Engineer: The target is the energy transducer TonB from Sphingomonas, possibly just one domain of it: MDETPPRWLRGRLNDGDYPGAVGEAGIHGTVTVKFMVWTDGRVRTCEILRSSGNPTLDDTTCRLIQKRFRYRPSLDADGHPVPAWLIENHEWVIQGG

The starting binder is a 124-residue nanobody: EVQLVESGGGLVRAGGSLRLSCAASLRGIYSSHLRYGWFRQDPGKEREFVAAISKYSDSTSYPDSVKGRFTISKDNARNAVYLQMNNLKPEDTAVYYCAVDLIGSGNPDEYDYWGQGTQVTVSS

Predicted starting complex, target first:
């Protein structure tokens, strides 16, 4: 009867994904993203709702979510896959090394 | 589709209690950081933050004006939010609004969706 939410299956962001910080300490930031899980379980779009203050973190987050994240799609009341928006915060804490 | 519907408002004597309810439906939009909020507004005045609760944790916040008298709570299975208001005073008279902050910022200016409001009137 009610819609079911998308269910995360796989896909992660790791400290090593930040391209500019090998051996550097103190890269830190939280980015809030809004992305659409499409009917095939893939991410179609990704928008920055709140910047981390670091454009590289922002861009890396959206790019990798679109590339790596996989979901079981949202289902409508009739059991058909439908697109759905997800809003997530991602905290980058890059210690170096 | 987003729908926020408040209920439970009415007239109550000073010192009394009232419980507000909000049915919060956010079909097609899902956030793990969502916060619910209650706000109130007198005609001609700015909207005032009253209470907030995180959907997926026990985190709550209140301004000093209501702390100890008002309690926000939630029932996630029913998609409902409540505001228990005790020891009501005439200055609590206002239209009370349920609202949703999709990103969980905690900033009263960043709530995304608002209900229509329910009137609470506290008589002396």
């Amino acid at each position: 009867m009610d819609e079911t939410p998308p269910r995360w299956l796989r896909g992660r962001l790791n400290d090593g994904d930040y391209p500019g910080a090998v051996g550097e300490a103190g890269i830190h930031g939280t980015v809030t993203v809004k992305f659409m899980v499409w009917t095939d379980g893939r991410v179609r779009t990704c928008e920055i709702l709140r910047s981390s203050g670091n454009p590289t973190l922002d861009d890396t987050t959206c790019r990798l979510i679109q590339k790596r994240f996989r979901y079981r799609p949202s289902l409508d009341a009739d059991g058909h896959p439908v697109p759905a928006w997800l809003i997530e915060n991602h905290e980058w804490v890059i210690q170096g090394g | 589709e987003v729908q926020l519907v408040e209920s439970g408002g009415g007239l109550v004597r000073a010192g009394g209690s009232l419980r507000l309810s909000c049915a919060a439906s956010l079909r097609g939009i899902y956030s793990s950081h969502l916060r619910y909020g209650w706000f109130r507004q007198d005609p001609g005045k700015e909207r005032e933050f009253v209470a907030a609760i995180s959907k997926y944790s026990d985190s709550t916040s209140y301004p000093d004006s209501v702390k100890g008298r008002f309690t926000i709570s939630k029932d996630n299975a029913r998609n409902a939010v409540y505001l228990q208001m005790n020891n009501l005073k005439p200055e609590d008279t206002a239209v009370y609004y349920c609202a949703v902050d999709l990103i969980g910022s905690g900033n009263p200016d960043e709530y995304d969706y608002w209900g229509q409001g329910t009137q609470v009137t506290v008589s002396s």

How does it sit?

Analyst: Nothing here is measured in a lab: the structures are predicted, and every effect is judged from the computed interface. Numbering is sequential along each chain, with no antibody scheme.

The binder's CDR1 lies along a target strand, with G28 and Y30 making backbone hydrogen bonds to target W85 and I87. Binder Y30 also rests against target P5, P6, A84 and L86, while S31 touches I87 and H33 touches N89. From CDR3, L102 meets target I87 and I103 meets target T32.

Engineer: Each round mutates the binder's best version so far, the baseline. What does L102E in CDR3 do?

Analyst: It underperforms in silico. The leucine lies against target I87, whereas the glutamate version has no reliable pose. A charge is probably a poor partner for that hydrophobic side chain.

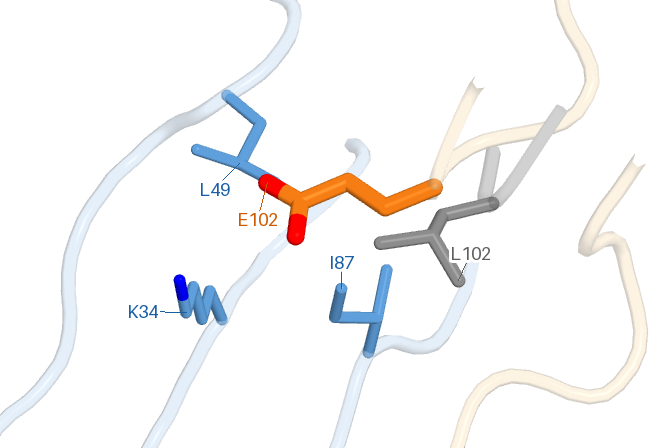
L102E beside target K34, L49 and I87, with the old side chain gray, the new one orange and target residues blue. Here and below, any dashes link polar atoms that lie close in one sampled model; the text follows the consensus of the predictions, so the two can differ.

Engineer: What about T60A in CDR2?

Analyst: It ties with the baseline in silico and isn't kept. Neither threonine nor alanine makes lasting contact with the target.

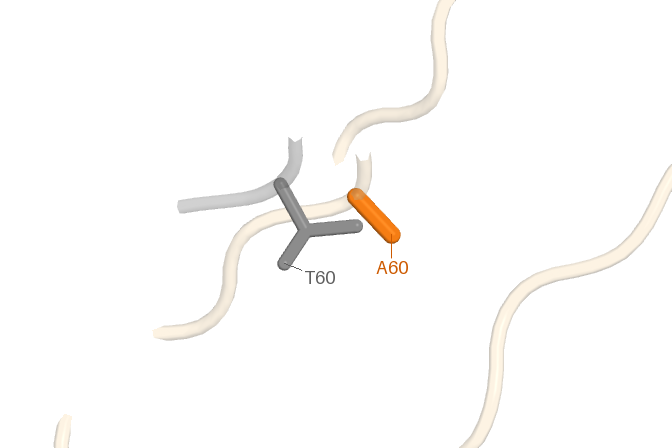
T60A, with no target residue close enough to draw.

Engineer: And I103S in CDR3?

Analyst: That outperforms the baseline by a wide margin in silico and replaces it. Isoleucine touches only target T32. Serine keeps that contact, lies against and hydrogen-bonds to target R50, and bonds through its backbone to target N89. Binder L102 also gains target L49, and binder E110 gains packing and a backbone hydrogen bond with R50. A small polar residue seems to let the whole loop settle closer.

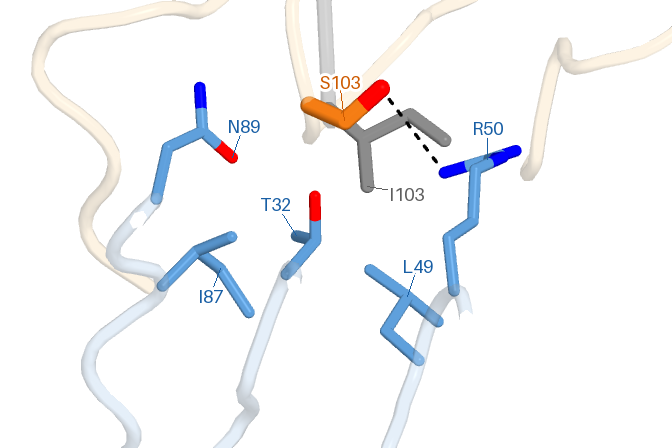
I103S with target T32, L49, R50, I87 and N89.

Engineer: How does D112F, also in CDR3, compare?

Analyst: In silico it underperforms. The aspartate forms a salt bridge with target R50, while phenylalanine finds no stable partner. Binder E110 loses its backbone bond to R50, L102 loses target L49, and Y30 loses target L86, so the charge pair may help seat the binder more broadly.

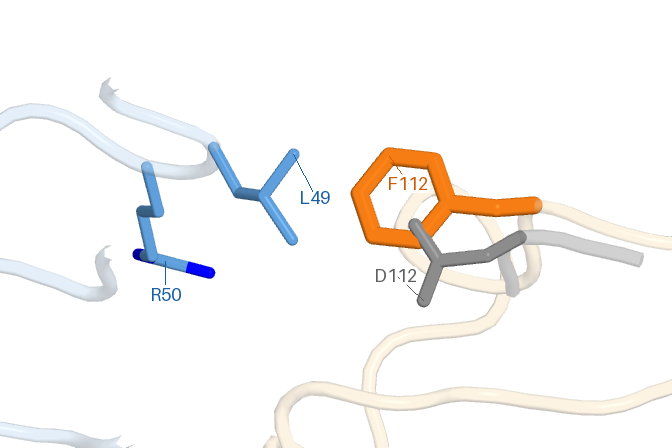
D112F near target L49 and R50.

Engineer: What happens with L102Y?

Analyst: It underperforms badly in silico. Leucine now touches both target L49 and I87, and with tyrosine the binder can't be placed with confidence. The ring may be too bulky for that spot.

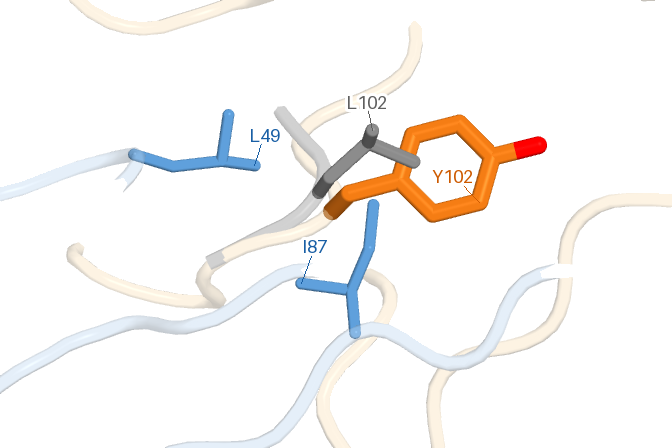
L102Y with target L49 and I87.

Engineer: And S103N, on the neighboring residue?

Analyst: The mutant heavily underperforms in silico. Serine fits against target T32 and R50 and hydrogen-bonds to R50 and N89, but asparagine gives no dependable pose. Since isoleucine also trails serine, small size probably matters here, and polarity alone isn't enough.

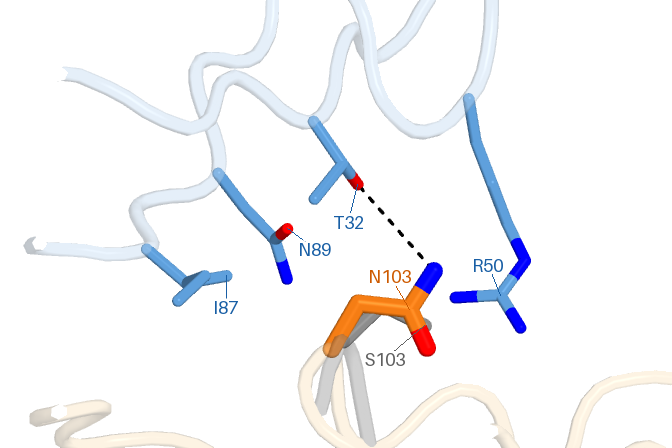
S103N among target T32, R50, I87 and N89.

Engineer: Where does L102V land?

Analyst: Far below the baseline, underperforming in silico. Its placement is uncertain. Valine is hydrophobic but shorter than leucine, and may not span target L49 and I87.

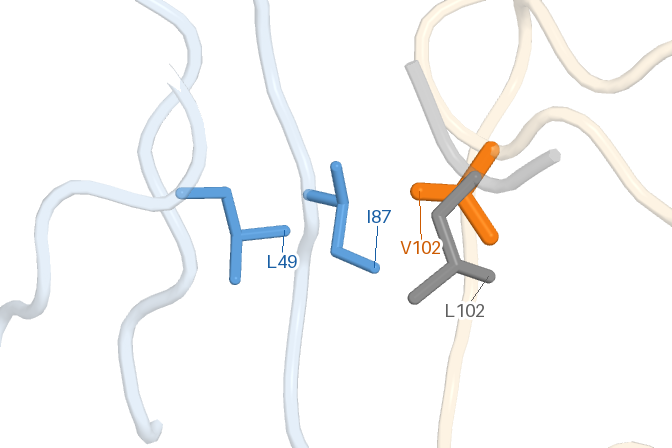
L102V next to target L49 and I87.

Engineer: Over in CDR1, what does G28F do?

Analyst: It outperforms in silico and becomes the baseline, alongside I103S. Glycine offers just its backbone hydrogen bond to target W85. Phenylalanine preserves that and lays its ring against target E3, D76, V82 and A84. It apparently fills vacant space, covering two hydrophobic residues and perhaps the carbon portions of two acidic ones.

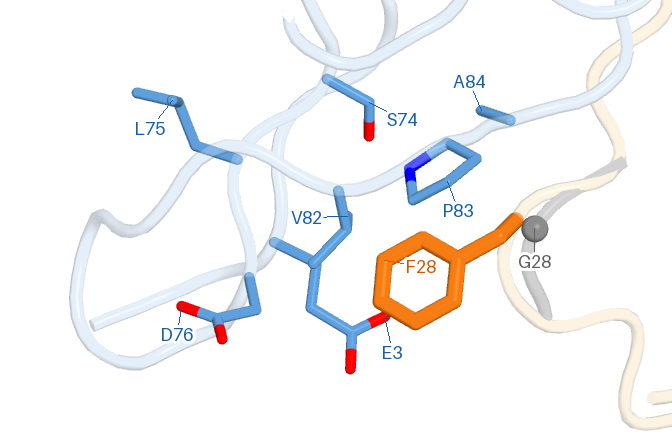
G28F with target residues including E3, D76, V82 and A84.

Engineer: How about Y30W, in the same loop?

Analyst: The two come out level in silico, so tyrosine stays. Both keep the backbone bonds to target W85 and I87 and rest on target P5 and P6, as aromatic rings often do on proline. Tryptophan trades target A84 and L86 for E3 and T4, seemingly an even exchange.

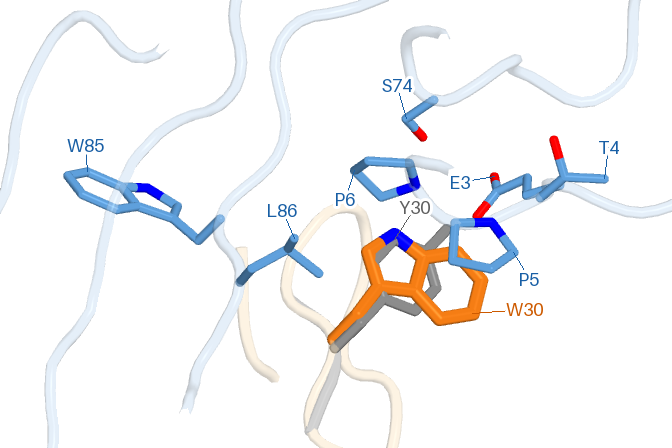
Y30W with target residues including E3, T4, P5, P6 and L86.

Engineer: What comes of S59D in CDR2?

Analyst: It matches the baseline in silico and is set aside. Neither residue consistently touches the target, so the added charge has no evident partner.

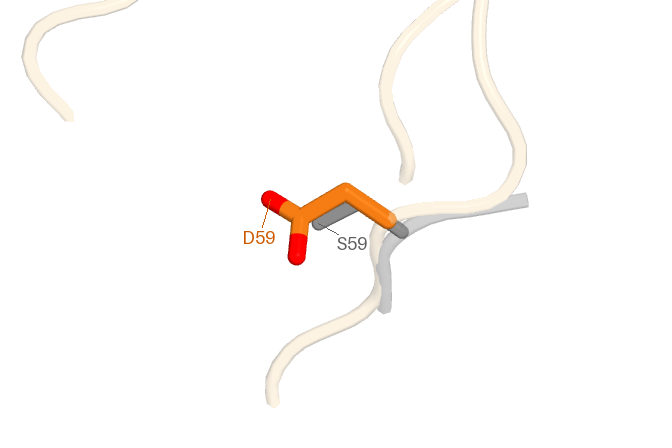
S59D, with no target residue within drawing range.

Engineer: And L102I?

Analyst: It underperforms by a large margin in silico. Isoleucine still touches target L49 and I87, though binder S103 loses target T32. Branching nearer the backbone may nudge the loop, but the contacts don't fully explain so big a drop.

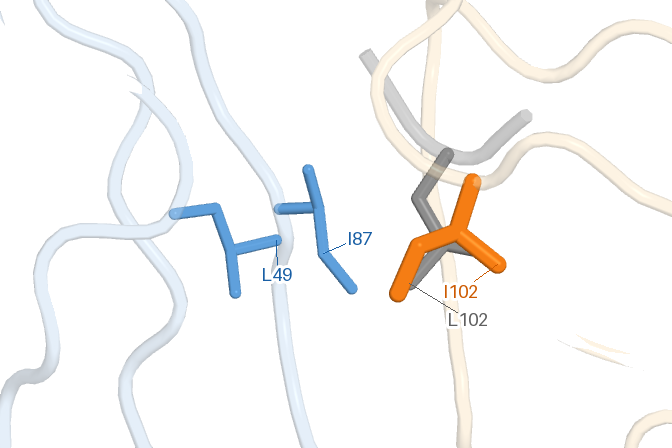
L102I alongside target L49 and I87.

Engineer: What does the next round, F28I, show?

Analyst: In silico, isoleucine severely underperforms phenylalanine. The ring's contacts with target E3, D76, V82 and A84 give way to an uncertain pose. Even glycine permits a defined one, so the branched shape may clash where a flat ring fits.

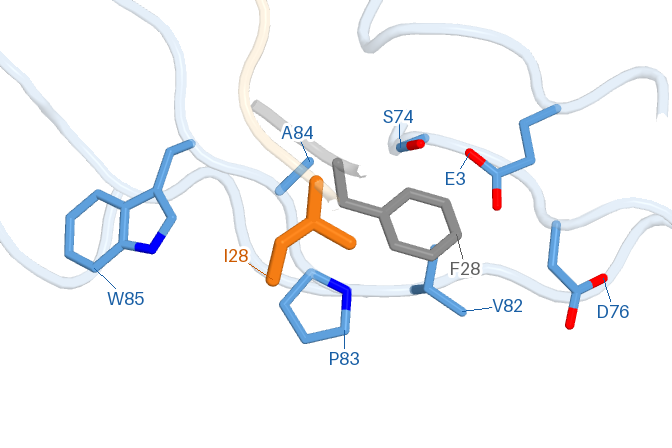
F28I with target residues including E3, D76, V82, A84 and W85.

Engineer: And the same substitution two residues along, Y30I?

Analyst: That also underperforms sharply in silico, with no trustworthy placement. Tyrosine covers target P5, P6, A84 and L86. Given that tryptophan is tolerated, the prolines appear to need a broad aromatic face.

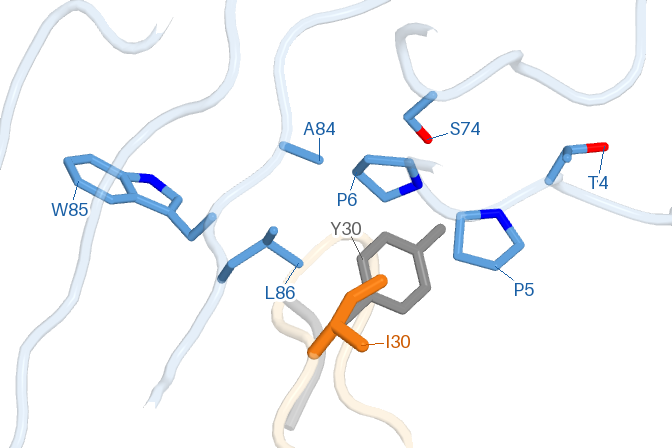
Y30I with target residues including P5, P6, A84 and L86.

Engineer: Between those two, how does I29K fare?

Analyst: It falls far short, underperforming in silico. Isoleucine leans on target W85, and lysine leaves the pose unresolved. Trading hydrophobic packing for a flexible charged chain plausibly unsettles this stretch, despite the target's acidic E3 and D76 nearby.

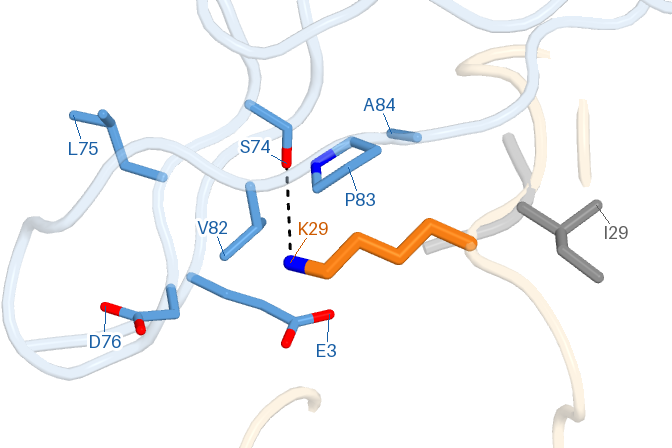
I29K near target residues including E3, D76, V82 and A84.

Engineer: What about R27Y, also in CDR1?

Analyst: The baseline stands, as tyrosine underperforms in silico. Arginine makes a salt bridge with target E3, while the uncharged ring holds no lasting contact.

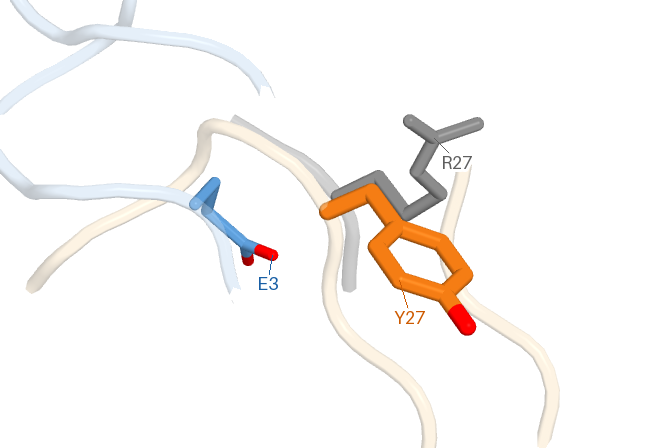
R27Y with target E3.

Engineer: And S31H?

Analyst: It underperforms steeply in silico. Serine sits against target I87, right beside the paired backbones, and histidine yields no convincing pose. There may be too little room for a ring.

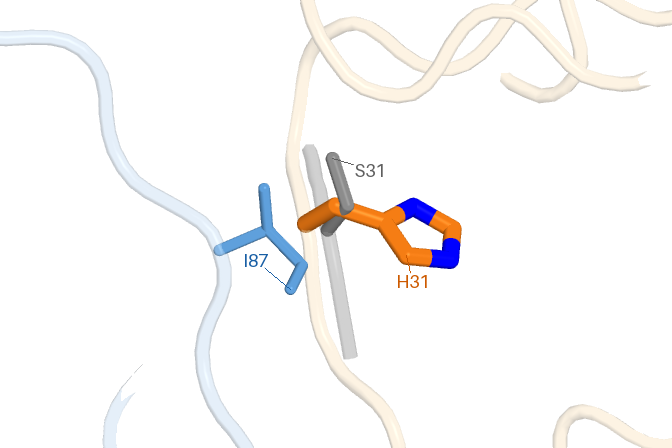
S31H beside target I87.

Engineer: Back in CDR3, what does L102D give?

Analyst: A design that greatly underperforms in silico and has no settled pose. Like glutamate, aspartate offers a charge where leucine covers hydrophobic target residues, L49 and I87. The nearby target K34 evidently doesn't compensate.

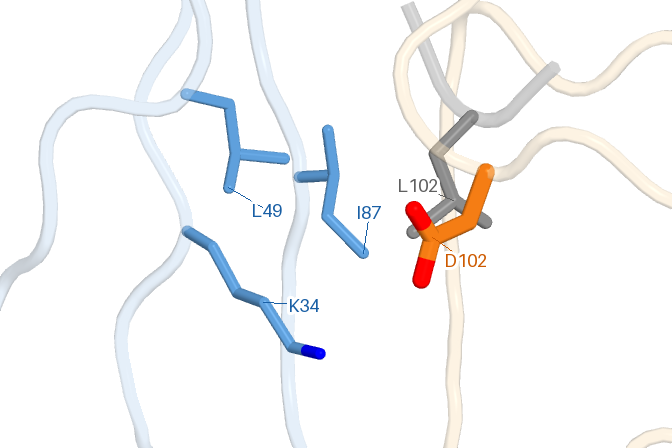
L102D with target K34, L49 and I87.

Engineer: How does R27S do?

Analyst: Serine underperforms arginine in silico. The salt bridge to target E3 disappears and nothing replaces it. With a large and a small neutral residue both falling behind, arginine's charge and reach are the likely assets.

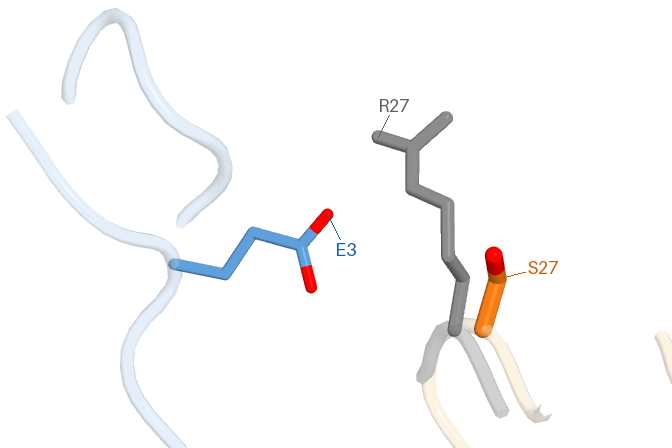
R27S with target E3.

Engineer: And H33Y in CDR1?

Analyst: It outperforms the baseline in silico and is kept. Histidine touches only target N89. Tyrosine lies along target I87, E88 and N89 and hydrogen-bonds to E88, and binder D112 gains contact with target L49. The longer ring and its hydroxyl seem well suited to this partly hydrophobic, partly polar stretch.

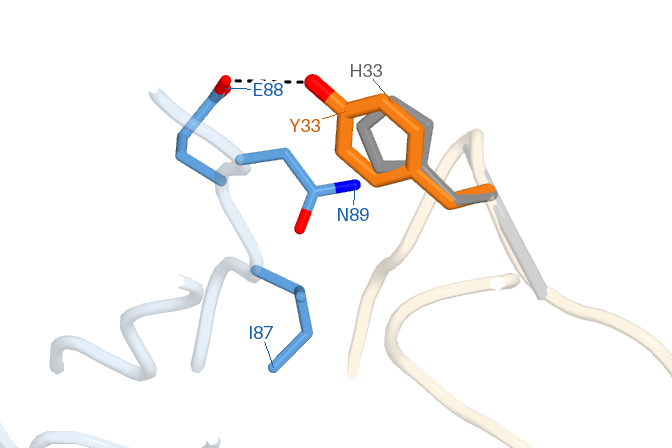
H33Y with target I87, E88 and N89.

Engineer: Which design is best overall?

Analyst: The one combining I103S, G28F and H33Y. It far outperforms the start in silico, and its predicted interface is confident. Some contacts have shifted along the way: target R50 now forms its salt bridge with binder E110, and binder S103 retains T32 and N89 but no longer bonds to R50.

Its sequence is: EVQLVESGGGLVRAGGSLRLSCAASLRFIYSSYLRYGWFRQDPGKEREFVAAISKYSDSTSYPDSVKGRFTISKDNARNAVYLQMNNLKPEDTAVYYCAVDLSGSGNPDEYDYWGQGTQVTVSS

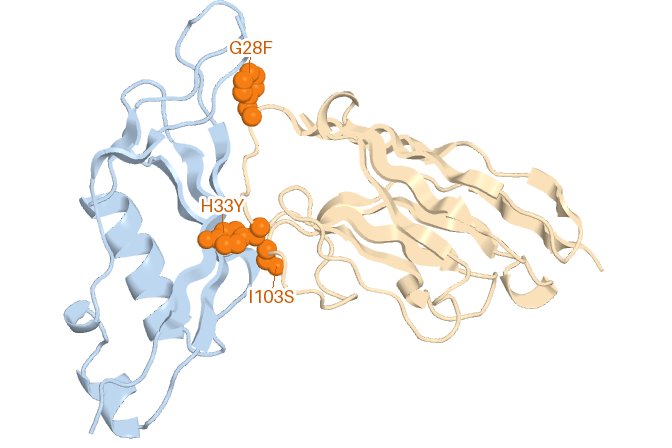
The final complex, with the target pale blue, the binder pale orange and the side chains that differ from the start as orange spheres.

Engineer: So what does this target want from a binder?

Analyst: The predictions favor a CDR1 whose backbone pairs with target W85 and I87, with aromatic side chains along it: F28 against target V82 and A84, tyrosine or tryptophan at binder position 30 over target P5 and P6, and Y33 reaching target E88. Among those, they favor hydrophobic I29 on target W85 and small S31 by target I87.

In CDR3, they favor leucine specifically at 102, across target L49 and I87, and a small serine at 103 by target T32. Complementary charges flank the site, with binder R27 facing target E3 and the acidic E110 and D112 near target R50. The two CDR2 mutations, at 59 and 60, make little difference.

They disfavor isoleucine at binder positions 28 and 30, lysine at 29, larger residues at 31 and 103, every tested substitute for L102, and removing the charge at 27 or 112.